# Substitutions in a minibinder against a putative Fibrobacter endonuclease

The starting design is a 68-residue minibinder that lays an N-terminal loop and two helices against a putative endonuclease from Fibrobacter. The target sequence may represent a single domain of that protein.

Target sequence: MRFHNYYVYLLTTSDNSVFYTGVTNDLVRRIVEHKVHLNKGFTDKYNITKLVYYELFHNVDEAIKREKQLKRYPRTWKAHLIASMNAEWNDLSESIGVTKKIIESARNGIGVPGTSPGRQC

Starting binder sequence: QENLNEDGDNIPEEEAPLEDLLNPIRWFIALLARFRREGASRARIRLVERPVRKLQALYRRRVAAAQQ

Folding the sequences together gives this model.
């Protein structure tokens, strides 16, 4: 069996004012879901879609433990993590393969006819 | 699964449990050691040294306050 990948990640708003911590086994799909507001909830309500930090794990229990740790961090500690690996607070989505084309295809697949789908991840 | 936000973003760092401070301190110390081994730029090293100093100083203040 090949390695299983689990990602613990931080999202923020465009102005970096609100944070969200999550865990997933498919980071690209999950970030696309956040960006197209596929699931109703906290991140949809506050438009929290900018991926600013993530960590890779091969053990689900370690990933869940880390997610719980990060959820307890005050915002200044999250900011230190982000700055250490992403000093410019860039949206990391494109670097992991979430392109504007993929986001548009996901939105159009929900309900906009006549748009040719691009290659989807 | 949609999550209600359980993040502690609104908790002042001065109110975080004292043992919770050790987790980020250890994390950043390990990251600093890694950056030094890899020959990271001075700028990247400073980005990690700053939080180490700040969190260690916070930890020392919290320990001192708890002993009063």
């Amino acid at each position: 069996m090949r390695f299983h990948n689990y990602y613990v990640y931080l999202l923020t708003t465009s102005d970096n004012s609100v944070f969200y911590t999550g865990v997933t086994n498919d980071l690209v799909r999950r970030i696309v879901e956040h960006k197209v507001h596929l699931n109703k909830g906290f991140t949809d309500k506050y438009n929290i879609t900018k991926l600013v930090y993530y960590e890779l794990f091969h053990n689900v229990d370690e990933a869940i433990k880390r997610e719980k740790q990060l959820k307890r961090y005050p915002r200044t500690w999250k900011a230190h993590l982000i700055a250490s690996m992403n000093a410019e607070w860039n949206d990391l989505s494109e670097s992991i393969g979430v392109t504007k084309k993929i986001i548009e295809s996901a939105r159009n697949g929900i309900g906009v006819p006549g748009t040719s789908p691009g290659r989807q991840c | 699964q949609e999550n209600l936000n359980e993040d502690g973003d609104n908790i002042p760092e001065e109110e975080a449990p004292l043992e919770d401070l050790l987790n980020p301190i250890r994390w950043f110390i390990a990251l600093l050691a890694r950056f030094r081994r890899e020959g990271a730029s001075r700028a990247r090293i400073r980005l990690v040294e700053r939080p180490v100093r700040k969190l260690q100083a916070l930890y020392r203040r919290r320990v001192a306050a708890a002993q009063q």

In the binder's loop, D7 and D9 form salt bridges with target K78, while E13 lies against target P74 and W77. Helix 1 sets D20 against target R72, N23 and P24 against target Y73, and W27, F28, L31 and F35 along a surface that includes target R66, H80, L81 and M85. From helix 2, P51 meets target H80 and L55 meets target W77.

All structures and effects described here come from computation, and none has been measured in the laboratory. Each step modifies the template, meaning the best design so far, and substitutions always refer to the binder.

## The N-terminal loop and the middle of helix 1

Step 1 introduces Q1H/N5Q/L58Q, and the modelled interface deteriorates sharply. In the template, N5 rests on target F42, L58 grazes target W77 and Q1 has no lasting partner. The variant cannot be placed reliably on the target, so its contacts are unknown and the loss cannot be assigned to any one substitution.

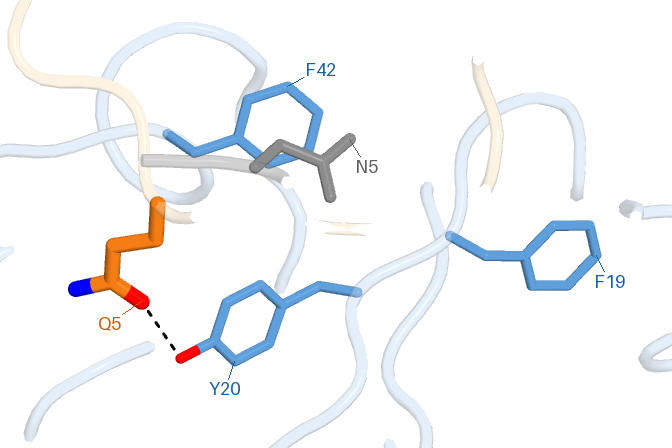
Close-up of N5Q, with the old side chain in gray, the new one in orange and target residues F19, Y20 and F42 in blue. Each close-up shows one of several predicted models, with close polar atoms joined by dashes; a bond that most other predictions lack is treated as absent in the text.

In step 2, W27V is predicted to destabilize the complex severely. The binder's tryptophan spans target E55, R66 and L81, whereas the valine variant has no dependable binding mode. A short, β-branched side chain probably cannot cover the surface that the broad indole ring does.

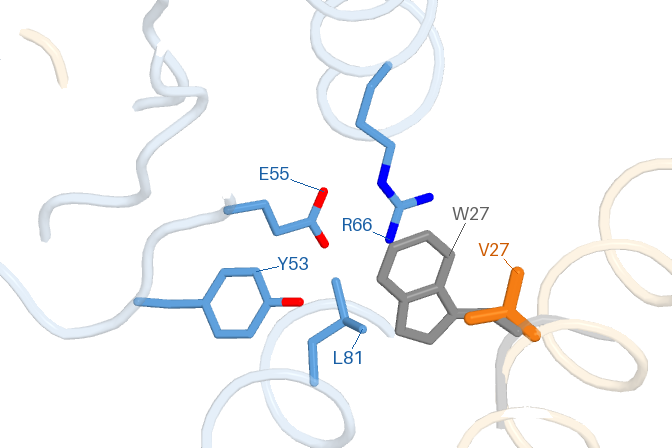
W27V near target Y53, E55, R66 and L81, with the variant superposed on the template's pose.

Step 3, D9S, is predicted to be helpful and gives a new template. The aspartate contacts target F19 and forms a salt bridge with target K78. The serine instead hydrogen-bonds to K78 and lies against target R75, with which it also shares a backbone-to-backbone hydrogen bond. Binder N5 loses its packing on target F42, and binder D7 its bond to the backbone of target T21. The small polar residue may let the loop settle against R75 in a way that outweighs these losses.

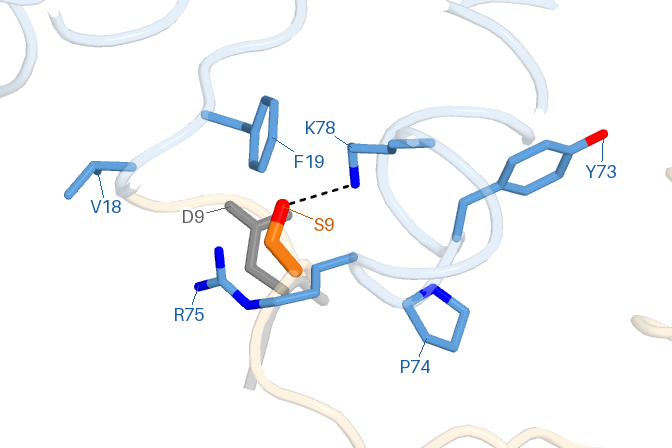
D9S among target F19, P74, R75 and K78.

With L4P/L21V/A43R in step 4, the modelled interface improves, and all three substitutions are carried forward. Binder L4 only skims target Y20, but P4 sits on target F42. V21 keeps the leucine's contact with target W77, and R43 forms a salt bridge with target E88 where alanine had no partner. Binder N23 also gains packing against target Y73. Both the proline–aromatic contact and the charge pair are plausible contributors, though neither is tested alone.

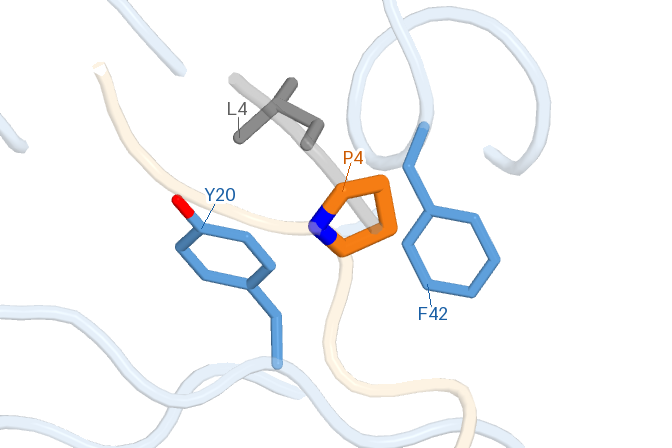
L4P beside target Y20 and F42, with the earlier binder superposed on the variant's pose.

## The surface around target Y73 and W77

Step 5 combines N5S/N23F and is predicted to be very harmful. Template N5 makes only glancing contact with target F42, while N23 hydrogen-bonds to target R66, Q69 and Y73. No trustworthy complex emerges for the variant. A bulky phenyl ring may fit poorly among these polar groups, although a contribution from N5S cannot be excluded.

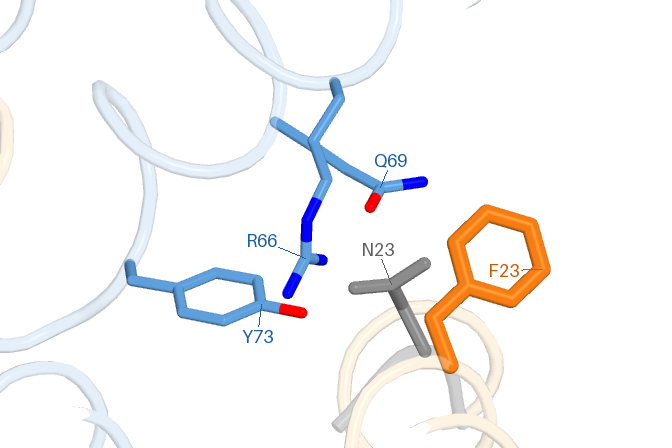
N23F facing target R66, Q69 and Y73.

In step 6, N5H/E13R makes the modelled interface deteriorate greatly. Binder N5 is marginal to the interface, but E13 lies against target P74 and W77 and hydrogen-bonds to the latter. The variant's placement is uncertain. Arginine reverses the charge and cannot replace glutamate as a hydrogen-bond acceptor, which makes E13R the likelier cause, though the pair does not isolate it.

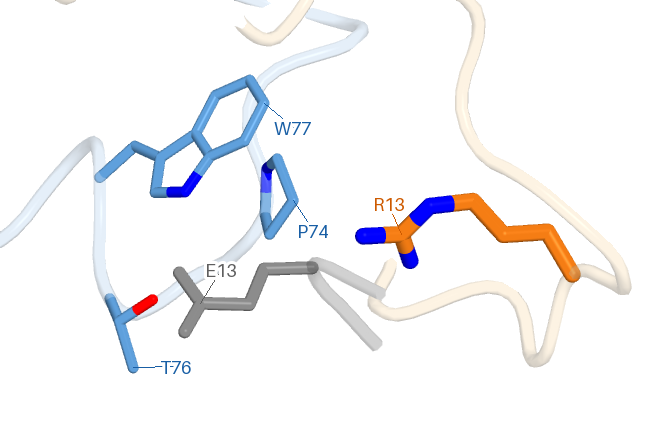
E13R near target P74, T76 and W77, with the variant overlaid on the template's pose.

P24A/V52I, in step 7, is predicted to stabilize the complex, and both substitutions enter the template. A24 contacts target Y73 and W77 as the proline did, and neither valine nor isoleucine at binder position 52 steadily engages the target. Binder F35 gains contact with target S84, while N23 gives up its hydrogen bonds to target R66 and Q69 and its packing on Q69. Those bonds therefore appear dispensable. Removing a proline may make helix 1 more regular, but an indirect effect of I52 is also possible.

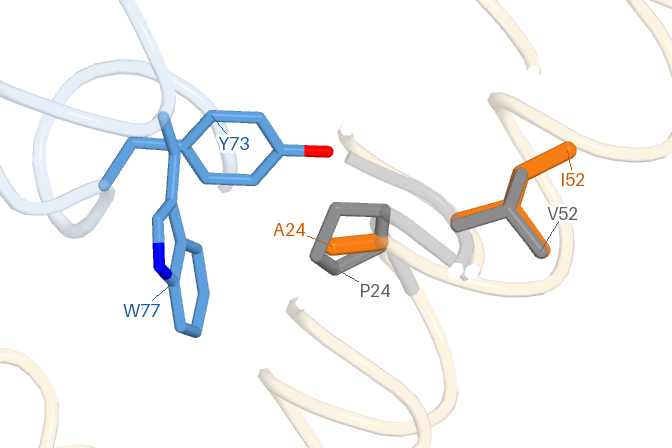
P24A and V52I, shown with target Y73 and W77.

## Contacts spread across the loop and both helices

Step 8 applies P4F/S9V/W27L, which is predicted to be strongly harmful. In the template, P4 rests on target F42 and Y46, S9 hydrogen-bonds to target R75 and K78, and W27 covers target E55 and R66. In the variant the binder shifts: F4 and V9 hold no persistent contacts, and L27 merely brushes target R66 and L81. Three attachment points weaken together, so their shares are unknown, but the result agrees with W27V in suggesting that an aliphatic residue is a poor stand-in for the indole.

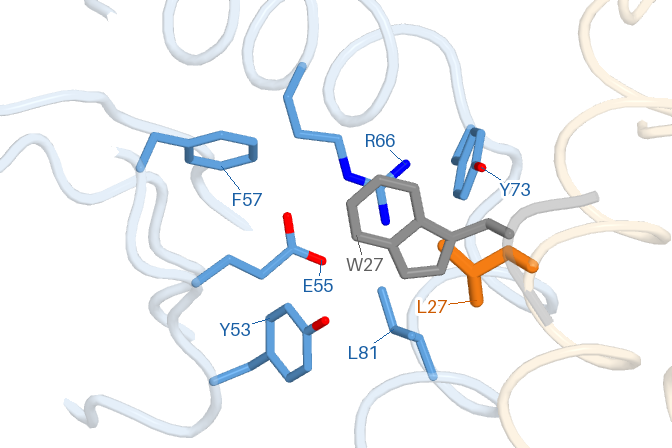
W27L surrounded by target Y53, E55, F57, R66, Y73 and L81.

Step 9, P51A, is predicted to be harmless but offers no gain, so the template keeps P51. Alanine contacts target H80 just as proline does. Elsewhere, binder E13 gains a hydrogen bond to target T76 and L58 gains contact with target W77, while D7 loses its packing on target K71. Either small side chain seems adequate beside H80.

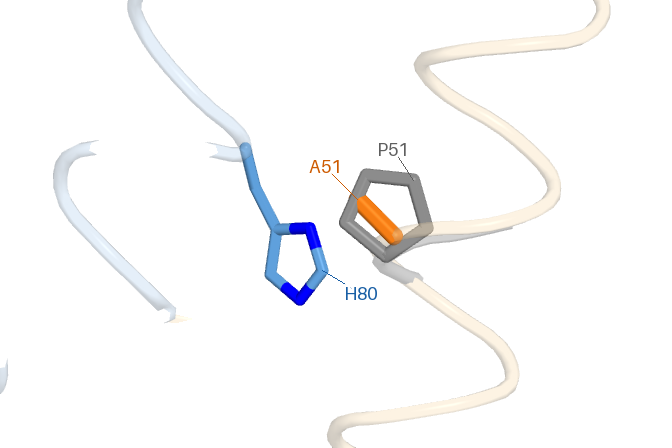
P51A next to target H80.

## The edge formed by target P74, T76 and W77

In step 10, E13L/L31W is predicted to destabilize the complex greatly. Template E13 hydrogen-bonds to target W77, and L31 lies on target M85; the variant finds no well-defined position. Leucine cannot make the glutamate's hydrogen bond, and tryptophan may be too large beside M85. Either change could account for the loss.

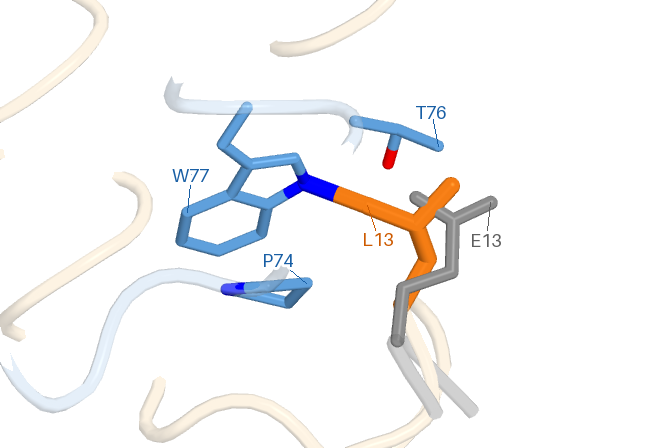
E13L alongside target P74, T76 and W77.

Step 11 makes E13K/V21A/F28Y, and the modelled interface deteriorates steeply. In the template, E13 and V21 both touch target W77, and F28 lies against target H80 and L81. The variant's arrangement is too uncertain for new contacts to be read. A charge reversal, a loss of nonpolar bulk and an added hydroxyl arrive together, and their effects cannot be separated.

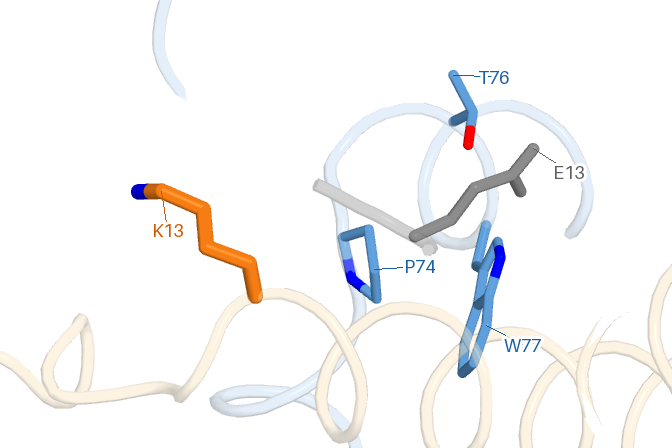
E13K near target P74, T76 and W77, with the variant placed on the template's pose.

E13W alone, in step 12, is predicted to be highly harmful. The glutamate's contacts with target P74 and W77 give way to a complex that cannot be modelled with confidence. This single substitution shows that position 13 is sensitive in its own right. Arginine, leucine, lysine and tryptophan all lack a negative charge and a side-chain hydrogen-bond acceptor, suggesting that the carboxylate is what suits this site.

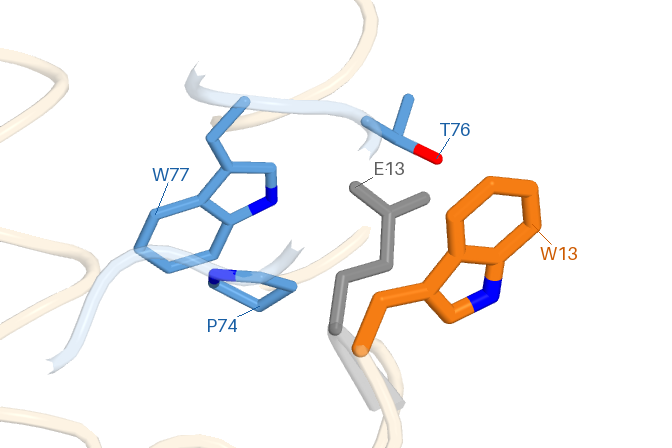
E13W shown with target P74, T76 and W77.

## The target helix bearing H80 and the interface margins

Step 13 introduces F28W, which is predicted to destabilize the complex markedly. Tryptophan retains the phenylalanine's contacts with target H80 and L81 and adds one with target S84, so the contacts do not explain the result. The site may have little tolerance for anything larger than phenylalanine, which would also be consistent with the F28Y-containing variant.

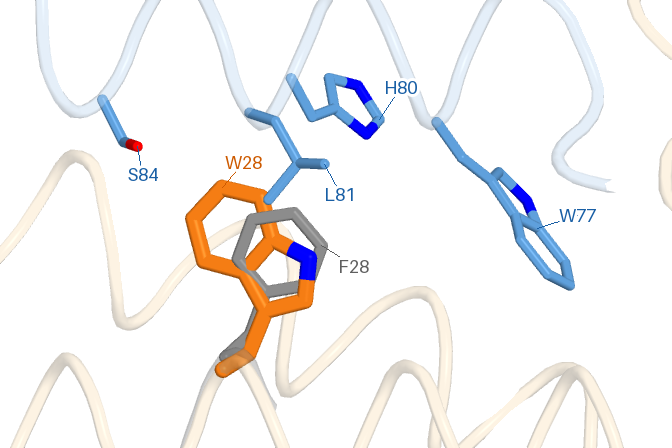
F28W against target W77, H80, L81 and S84.

With E6Q in step 14, the modelled interface is essentially unchanged, and the template stays as it is. Binder E6 only grazes target Y20, and Q6 has no stable partner. Unlike E13, this glutamate seems to contribute little through its charge.

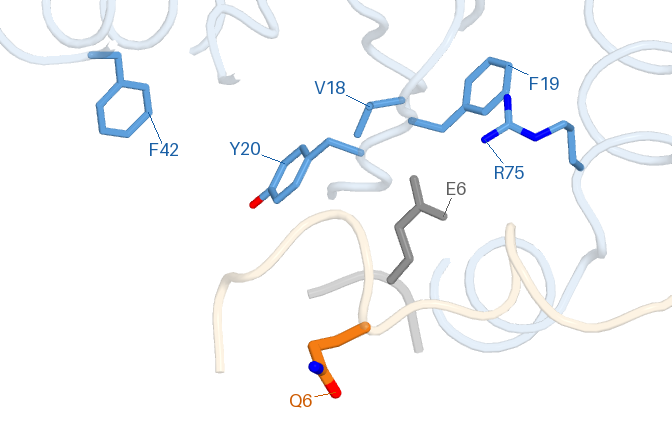
E6Q in the vicinity of target F19, Y20, F42 and R75.

In step 15, L47A is predicted to be harmless, though without benefit, and is not retained. The leucine lightly touches target A83, S84 and A87, whereas alanine makes no steady contact. Binder F35 also loses its contact with target S84. These peripheral interactions apparently matter little.

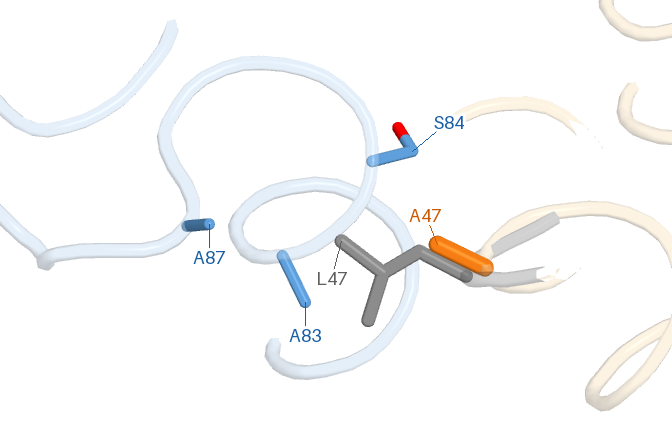
L47A opposite target A83, S84 and A87.

Step 16 pairs N3D/L55S, and the modelled interface deteriorates substantially. Template N3 only skims target F42, while L55 rests on target W77; neither replacement holds on to the target. Losing a nonpolar neighbour of W77 is the more plausible cause, although another negative charge in an already acidic loop may also contribute.

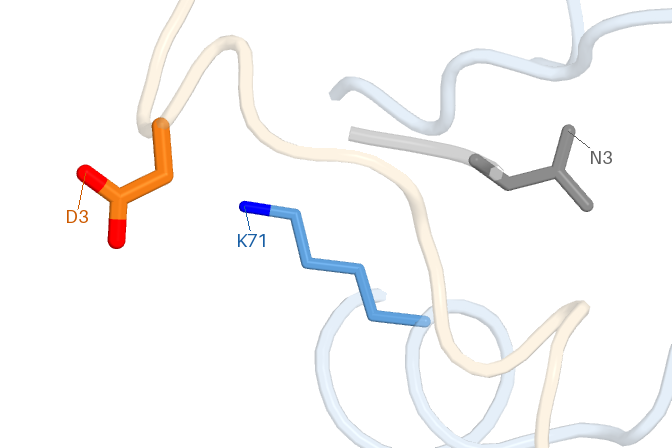
N3D with target K71, the earlier binder being overlaid on the variant's pose.

## The interface as a whole

The best design is the template from step 7, which carries L4P/D9S/L21V/P24A/A43R/V52I. Its interface is modelled with confidence and is predicted to be far better than that of the starting design.

Final binder sequence: QENPNEDGSNIPEEEAPLEDVLNAIRWFIALLARFRREGASRRRIRLVERPIRKLQALYRRRVAAAQQ

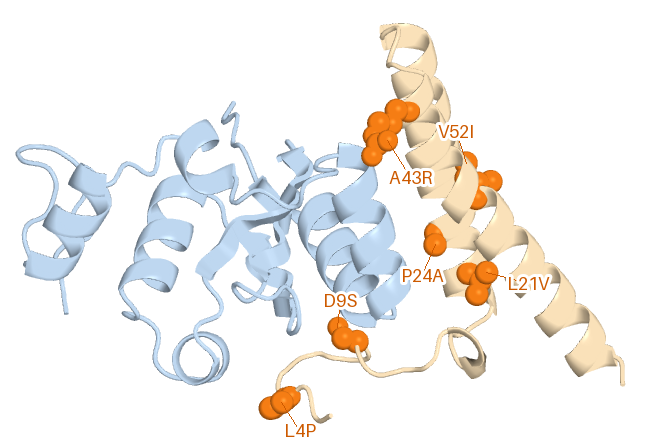
The whole final complex, with the target in pale blue, the binder in pale orange and the side chains that differ from the start as orange spheres.

The predictions favor a binder that surrounds target W77, with glutamate at position 13 to hydrogen-bond to it and nonpolar side chains at A16, V21, A24 and L55 to enclose it. On helix 1 they favor tryptophan at 27, across target E55 and R66, and phenylalanine at 28, against target H80 and L81. In the loop, serine is preferred to aspartate at 9, beside target R75 and K78. The preferences at 9, 13, 27 and 28 rest on single substitutions, whereas P4, V21, A24, R43 and I52 are supported only in combination. Binder D20 pairs with target R72, and L31 and F35 cover target M85, but none of these three is tested alone.

The modelled interface tolerates E6Q, L47A and P51A. The predictions argue most directly against replacing the carboxylate at 13, shrinking the side chain at 27 or enlarging the ring at 28. With less certainty, they also disfavor a bulky aromatic at 23 or 31 and a small polar residue at 55.